Substitutions in a minibinder against a STAS/SEC14 domain-containing protein

The target is a STAS/SEC14 domain-containing protein from a Bacteroidota bacterium.

Target sequence: MAYEILWDGDCVTTFWSGKPTYEENIEANGVIYGDKRFDKLSYEISVILDVDLSKFDFKKARIVAELDKQSAIWNKQVCAIHVTKNHDALELVKVYEEVMQGSGWTFETFDTLEEATAFVEMKRMSK

Starting binder sequence: MDLLEILEAAIELIKEFRSGDKETKSQIRGMLYSIMAEILENKDEIDKNPELREKYDELIELLKS

Predicted structure:
Amino acid sequence: MAYEILWDGDCVTTFWSGKPTYEENIEANGVIYGDKRFDKLSYEISVILDVDLSKFDFKKARIVAELDKQSAIWNKQVCAIHVTKNHDALELVKVYEEVMQGSGWTFETFDTLEEATAFVEMKRMSK
Amino acid sequence: MDLLEILEAAIELIKEFRSGDKETKSQIRGMLYSIMAEILENKDEIDKNPELREKYDELIELLKS
């Protein structure tokens, strides 16, 4: 299993490991969007630190982003956060943010989970 | 299922989404994510076939309304 999903109030974090695939990305996102907590979701963190993306079909990267853009119709208040220094993951993030323009979602990328967590706590305190 | 059947199934799920309670809406939303993935994986074929394209356009309009 290449991912684990943890909810904390209005924040969901997916921890990626091993050799994530496009199909696992679709599966994980389906779990999040099929969860009742998605309606009040404010932060989606994807942690992509120790992964091997050699099995990920990069030709389908735009599909993931298009699906999330359509899903944003049902909740426009999400900040999508990526935690990674992985070169291949950063390429996927670039495609994702490009396609998601106009969705209403905002985007942040951090090198570490600690930075992402601090960002979320700061935003929560300013609400 | 062929692409026309998949498109028709997605349209029916959106209609059920609109009339469903919160739990039903969440379940359908998750199912739609997977079905829409298959539709988008075949978008080139859909774009070349007027009948499929018409159904796809109907689906997208329903998603936005």

All structures and binding outcomes here are computed predictions, and none has been measured in an experiment.

1. The first variant carries Y33F, S34H and A37N and is expected to be a weaker binder than the starting design, which remains the template. Binder Phe33 keeps the tyrosine's packing but loses its hydrogen bonds to target Asn29 and Asp68, while His34 only grazes the target. Binder Asn37 hydrogen-bonds to target Tyr22, against which binder Glu41 stops packing, so the new bond may come at a neighbor's expense.

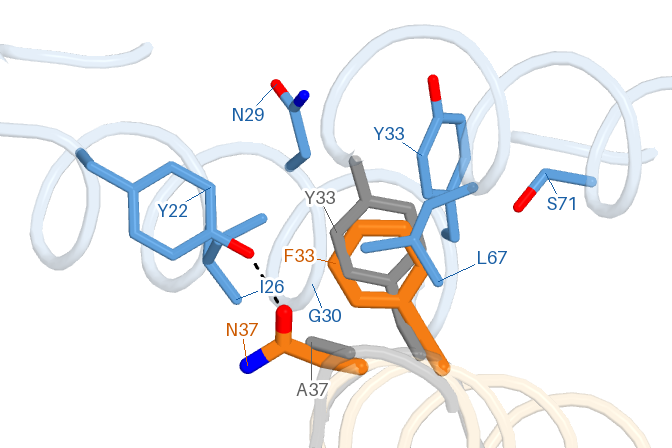
Y33F and A37N near target Tyr22, Asn29 and Leu67, with old side chains gray, new ones orange and target residues blue. These views use one predicted model apiece and draw its polar contacts as dashes; the text goes by what most predictions agree on, which may be fewer bonds.

2. With E23I, S26E and L32V, the predicted effect is strongly negative. In the template, binder Glu23 and Ser26 lie against target Lys36, and binder Leu32 against target Trp74. The variant cannot be placed reliably on the target, so the fate of these contacts is unknown.

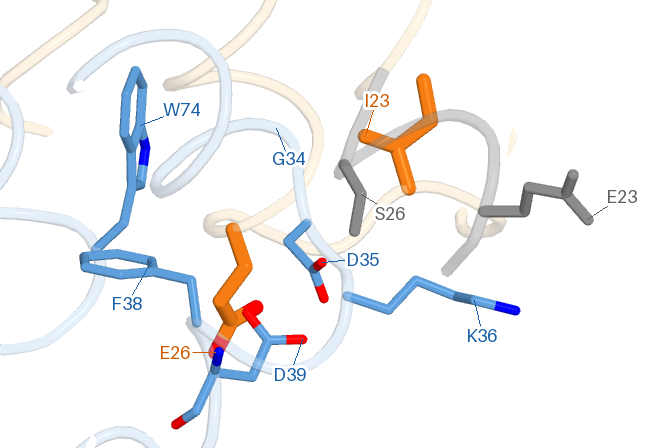
S26E and E23I, overlaid on the template's pose, near target Asp35, Lys36 and Asp39.

3. S26A, S34H and N49D make the design more likely to bind, by the model. Binder Ala26 still meets target Lys36, and binder His34 rests on target Ile26, where serine had no lasting contact. Binder Asp49, in a loop, has no steady partner, and binder Arg29 stops packing against target Tyr33. The added histidine contact or the less polar alanine may help, but neither is isolated. This variant becomes the template.

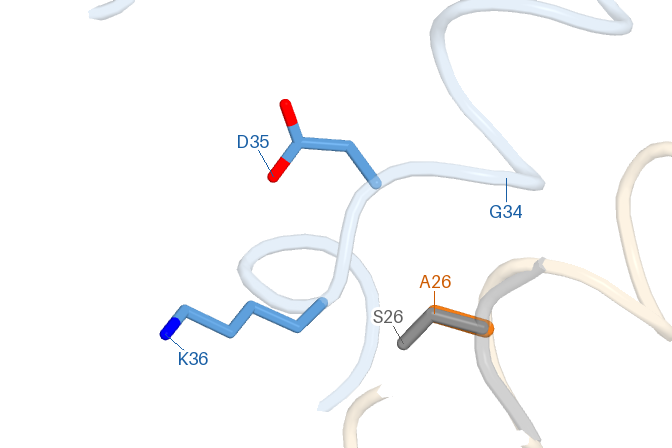
S26A beside target Gly34, Asp35 and Lys36.

4. For F17I, Y33F and M36Q, the predicted effect is about neutral, and the template stays. Binder Ile17 maintains contact with target Trp74. Binder Phe33 gives up two hydrogen bonds, while binder Gln36 forms one with target Gln70. Elsewhere, packing is gained at target Tyr33, Glu66 and Ile73 and reduced at Trp74 and Ile26, so gains and losses plausibly cancel.

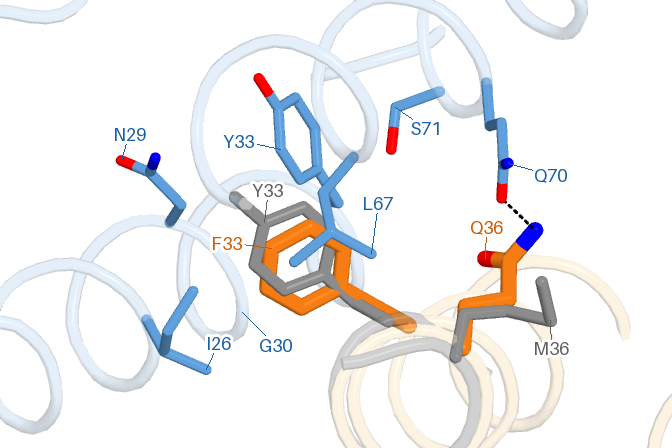
Y33F and M36Q near target Tyr33, Leu67 and Gln70.

5. F17I and Y33F return with K64Y, and the result is expected to be a stronger binder. Binder Ile17 and Phe33 behave as before. In the binder's third helix, Tyr64 lies against target Ile73, which lysine did not engage, and binder Leu63 shifts from target Trp74 to Ile73. An aromatic ring suits that nonpolar side chain, and comparison with variant 4 points to Tyr64, although the two also differ at position 36. All three substitutions enter the template.

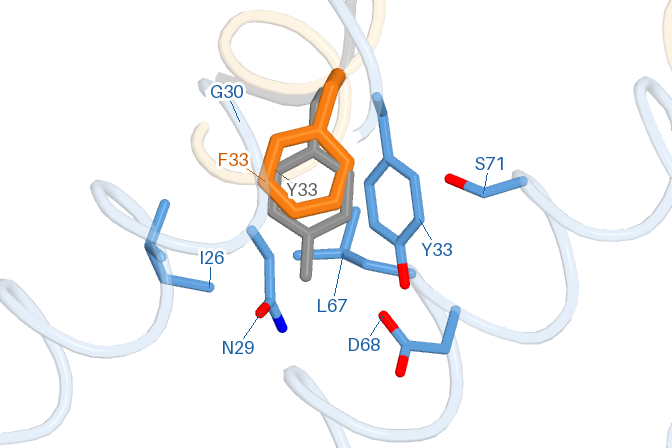
Y33F among target Ile26, Asn29, Tyr33, Leu67 and Asp68.

6. A26V, E41D and Y64E leave the design far less likely to bind, by the model. Binder Val26 still touches target Lys36, and binder Asp41 keeps its hydrogen bond to target Tyr22 while adding a salt bridge to target Lys60. However, binder Glu64 loses target Ile73, and binder Arg29, His34 and Leu40 each lose some packing. The new charge pair apparently cannot offset these losses.

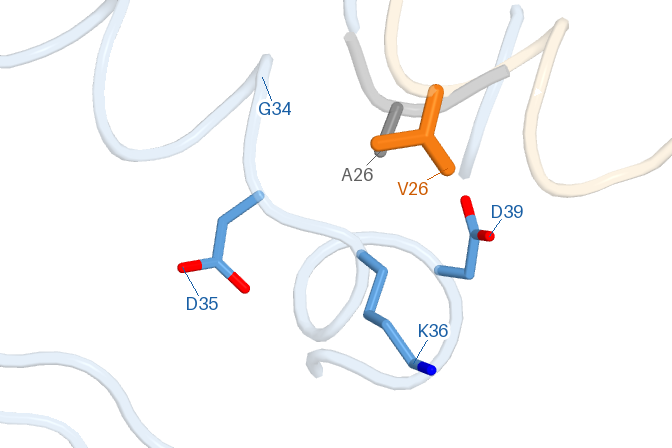
A26V beside target Gly34, Lys36 and Asp39.

7. The predicted effect of R18Y, E41F and I60M is negative. Binder positions 18 and 60 remain at the fringe of the interface. Binder Phe41 leans on target Lys60 and Ile63 but abandons target Tyr22. Phenylalanine cannot accept that tyrosine's hydrogen bond as glutamate does, which may explain the decline.

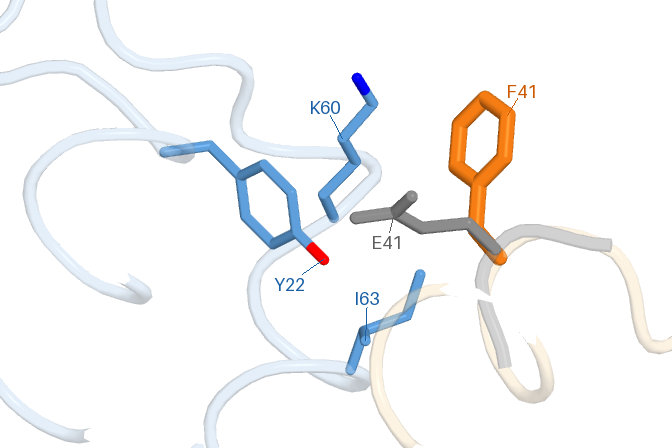
E41F near target Tyr22, Lys60 and Ile63.

8. The variant with Q27K, R29K and Y64D is expected to be a much weaker binder. Binder Lys29 retains the salt bridge to target Asp39 and contact with Trp74, but loses arginine's hydrogen bonds to the target backbone at Tyr33 and Asp35 and its packing against Tyr33 and Phe38. Charge alone seems a poor replacement for the flat guanidinium group with its several donors. Binder Asp64 also only skims target Ile73, while binder position 27 stays peripheral.

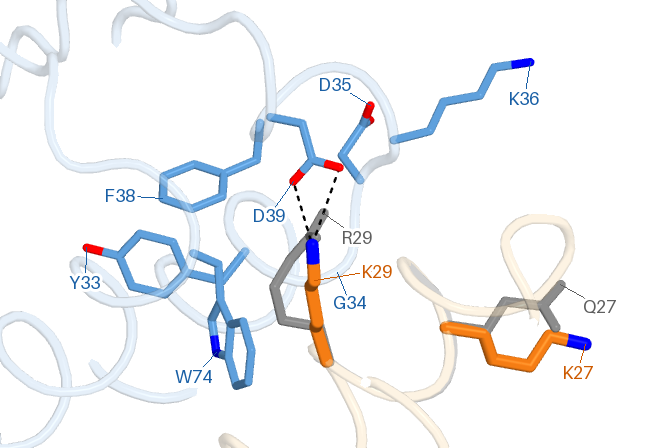
R29K and Q27K near target Tyr33, Asp35, Phe38 and Asp39.

9. Combining I14F, E23I and A26K has a strongly negative predicted effect. Binder Phe14 gains packing against target Trp74, but binder Ile23 cannot make the template's salt bridge to target Lys36, and binder Lys26 puts a like charge beside that lysine. Binder Arg29 also slips off target Tyr33 and Phe38, perhaps crowded by the longer side chain one helical turn away.

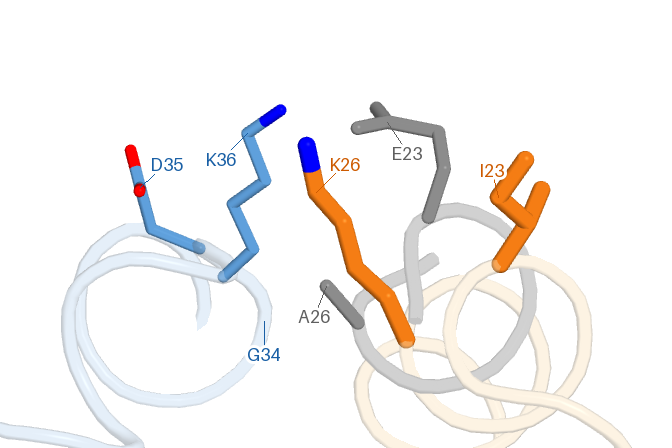
A26K and E23I beside target Gly34, Asp35 and Lys36.

10. With R29E, L63V and Y64L, the design is far less likely to bind, by the model. No dependable complex emerges, so only the old contacts offer clues. Binder Glu29 would face target Asp39 with a like charge and could not donate arginine's hydrogen bonds. The smaller binder residues at 63 and 64 might also cover target Ile73 less well.

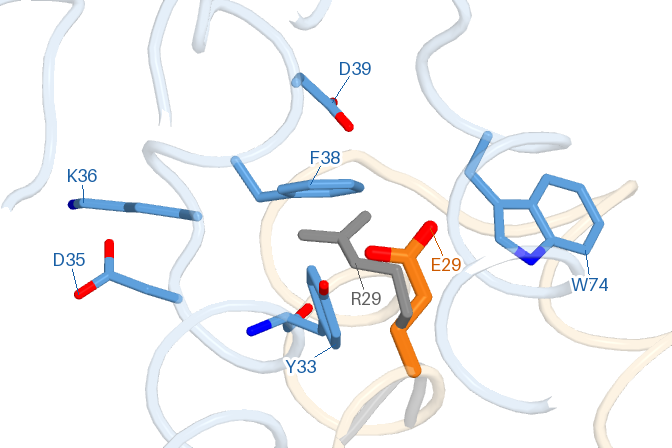
R29E near target Tyr33, Asp35, Asp39 and Trp74.

11. A26Y, F33W and M36Y give what is expected to be a much weaker binder. Each larger side chain adds contacts: binder Tyr26 hydrogen-bonds to target Asp39, binder Trp33 bonds to the backbone of target Ile26, and binder Tyr36 lies against target Leu67 and Gln70. Yet binder Arg29 loses packing with target Tyr33 and Phe38, and binder His34 leaves target Ile26. The extra bulk may disturb the fit of the second helix.

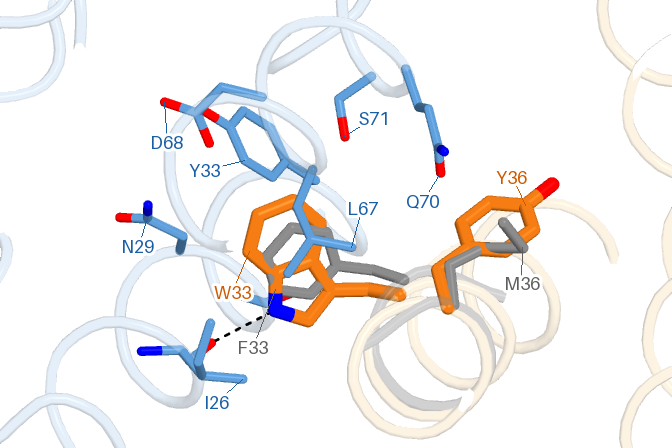
F33W and M36Y near target Ile26, Leu67, Asp68 and Gln70.

12. For E23K, A26I and A37V, the predicted effect is strongly negative. The charge reversal at binder position 23 removes the salt bridge to target Lys36. Binder Ile26 still meets that lysine and binder Val37 reaches target Ile26, but binder Arg29 and His34 lose the same packing as in variant 11. This again suggests little spare room around binder position 26.

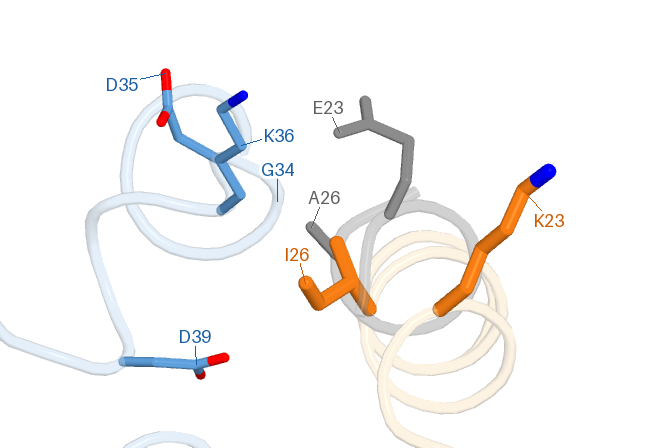
A26I and E23K near target Asp35, Lys36 and Asp39.

13. E23K, F33M and Y64L make the design much less likely to bind, by the model. The salt bridge to target Lys36 is again missing, now with binder Ala26 intact. Binder Met33 misses target Gly30, which the ring covered, although binder Leu64 still reaches target Ile73. Repulsion between the two lysines and looser central packing could both contribute.

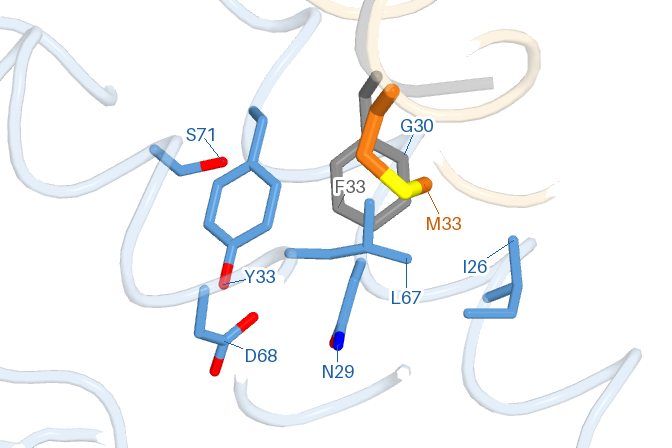
F33M among target Ile26, Gly30, Tyr33 and Leu67.

14. The variant carrying F33M, L40Y and Y64W is expected to be a far weaker binder. All three positions keep their target partners, and binder Trp64 and Met36 add packing against target Gln70. The contacts do not explain this result.

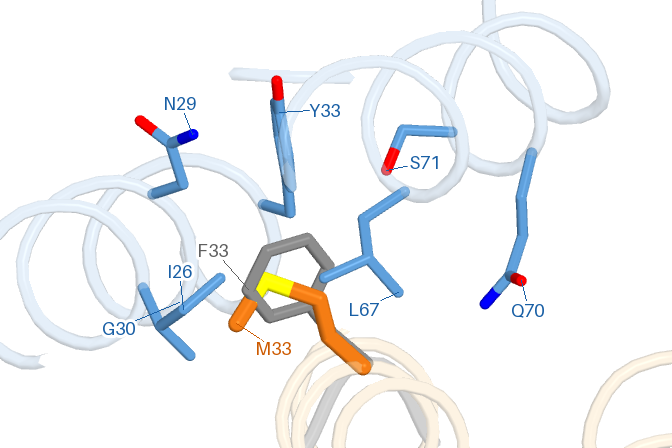
F33M near target Asn29, Tyr33, Leu67 and Gln70.

15. I17T, G30N and F33L have a negative predicted effect. Binder Thr17 only brushes target Trp74, and binder Leu33 no longer reaches target Ile26 or Gly30. Binder Asn30 now meets that glycine, and binder Ala26 and Leu32 gain packing while Arg29 and His34 lose some. The smaller side chains at 17 and 33 probably cover the nonpolar surface less fully.

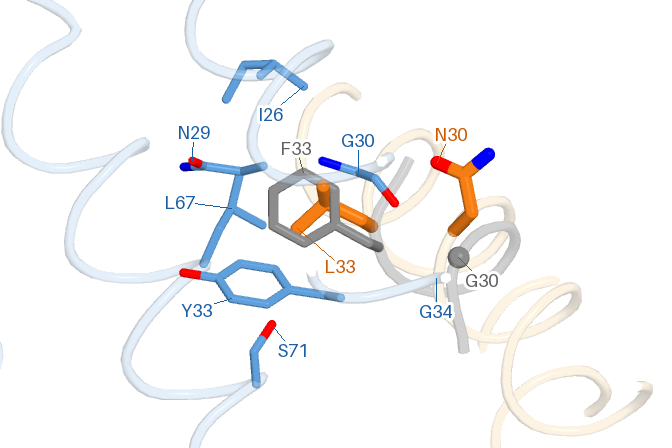
F33L and G30N near target Ile26, Gly30, Tyr33 and Gly34.

16. With F33K, L40I and L63E, the design is far less likely to bind, by the model, and its position on the target is uncertain. In the template, these binder positions cover target residues that include Ile26, Ile63, Leu67 and Ile73. Burying lysine and glutamate against such nonpolar partners would presumably be costly.

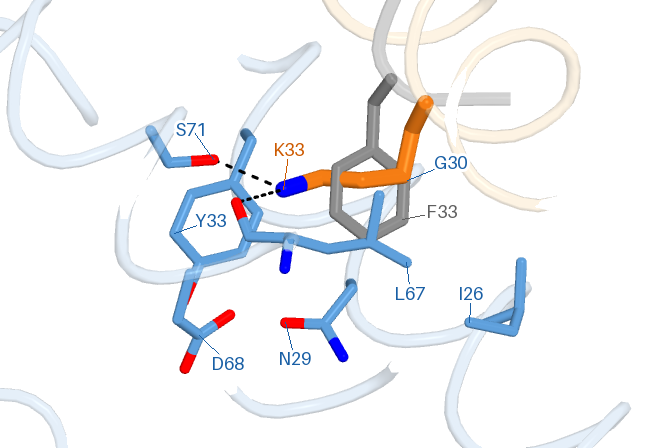
F33K among target Ile26, Tyr33, Leu67 and Asp68.

The best design is variant 5, which carries F17I, S26A, Y33F, S34H, N49D and K64Y and is expected to be a much stronger binder than the starting design.

Final binder sequence: MDLLEILEAAIELIKEIRSGDKETKAQIRGMLFHIMAEILENKDEIDKDPELREKYDELIELLYS

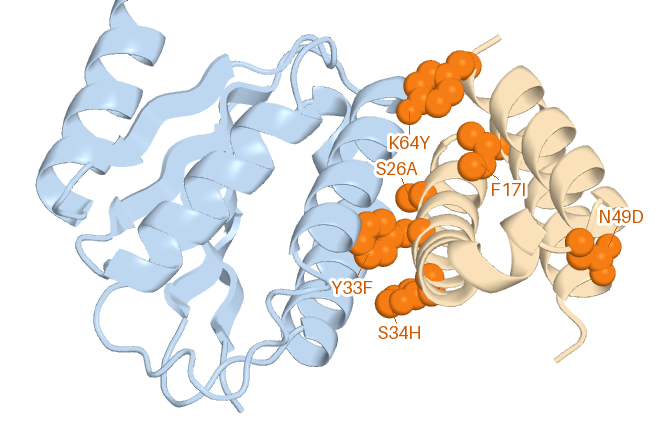
The final complex, with the target pale blue, the binder pale orange and side chains that differ from the start as orange spheres.

The predictions favor an interface built on the binder's second helix, though each preference is inferred from substitutions made in groups. At binder position 29 they favor arginine, which pairs with target Asp39 and hydrogen-bonds to the nearby backbone. At binder position 33 they favor a six-membered aromatic ring among target Ile26, Gly30, Tyr33 and Leu67, with no apparent need for a hydroxyl. Target Lys36 is best met by binder Glu23 and a small residue at 26, and target Tyr22 by an acceptor such as binder Glu41.

Around these, the predictions favor nonpolar or aromatic cover: binder Ile17 on target Trp74, binder His34 on target Ile26, binder Ala37 and Leu40 on target Leu67, and binder Leu63 and Tyr64 on target Ile73. In the binder, they disfavor replacing Arg29, losing the negative charge at 23, enlarging 26, moving away from phenylalanine or tyrosine at 33, and placing acidic residues at 63 or 64.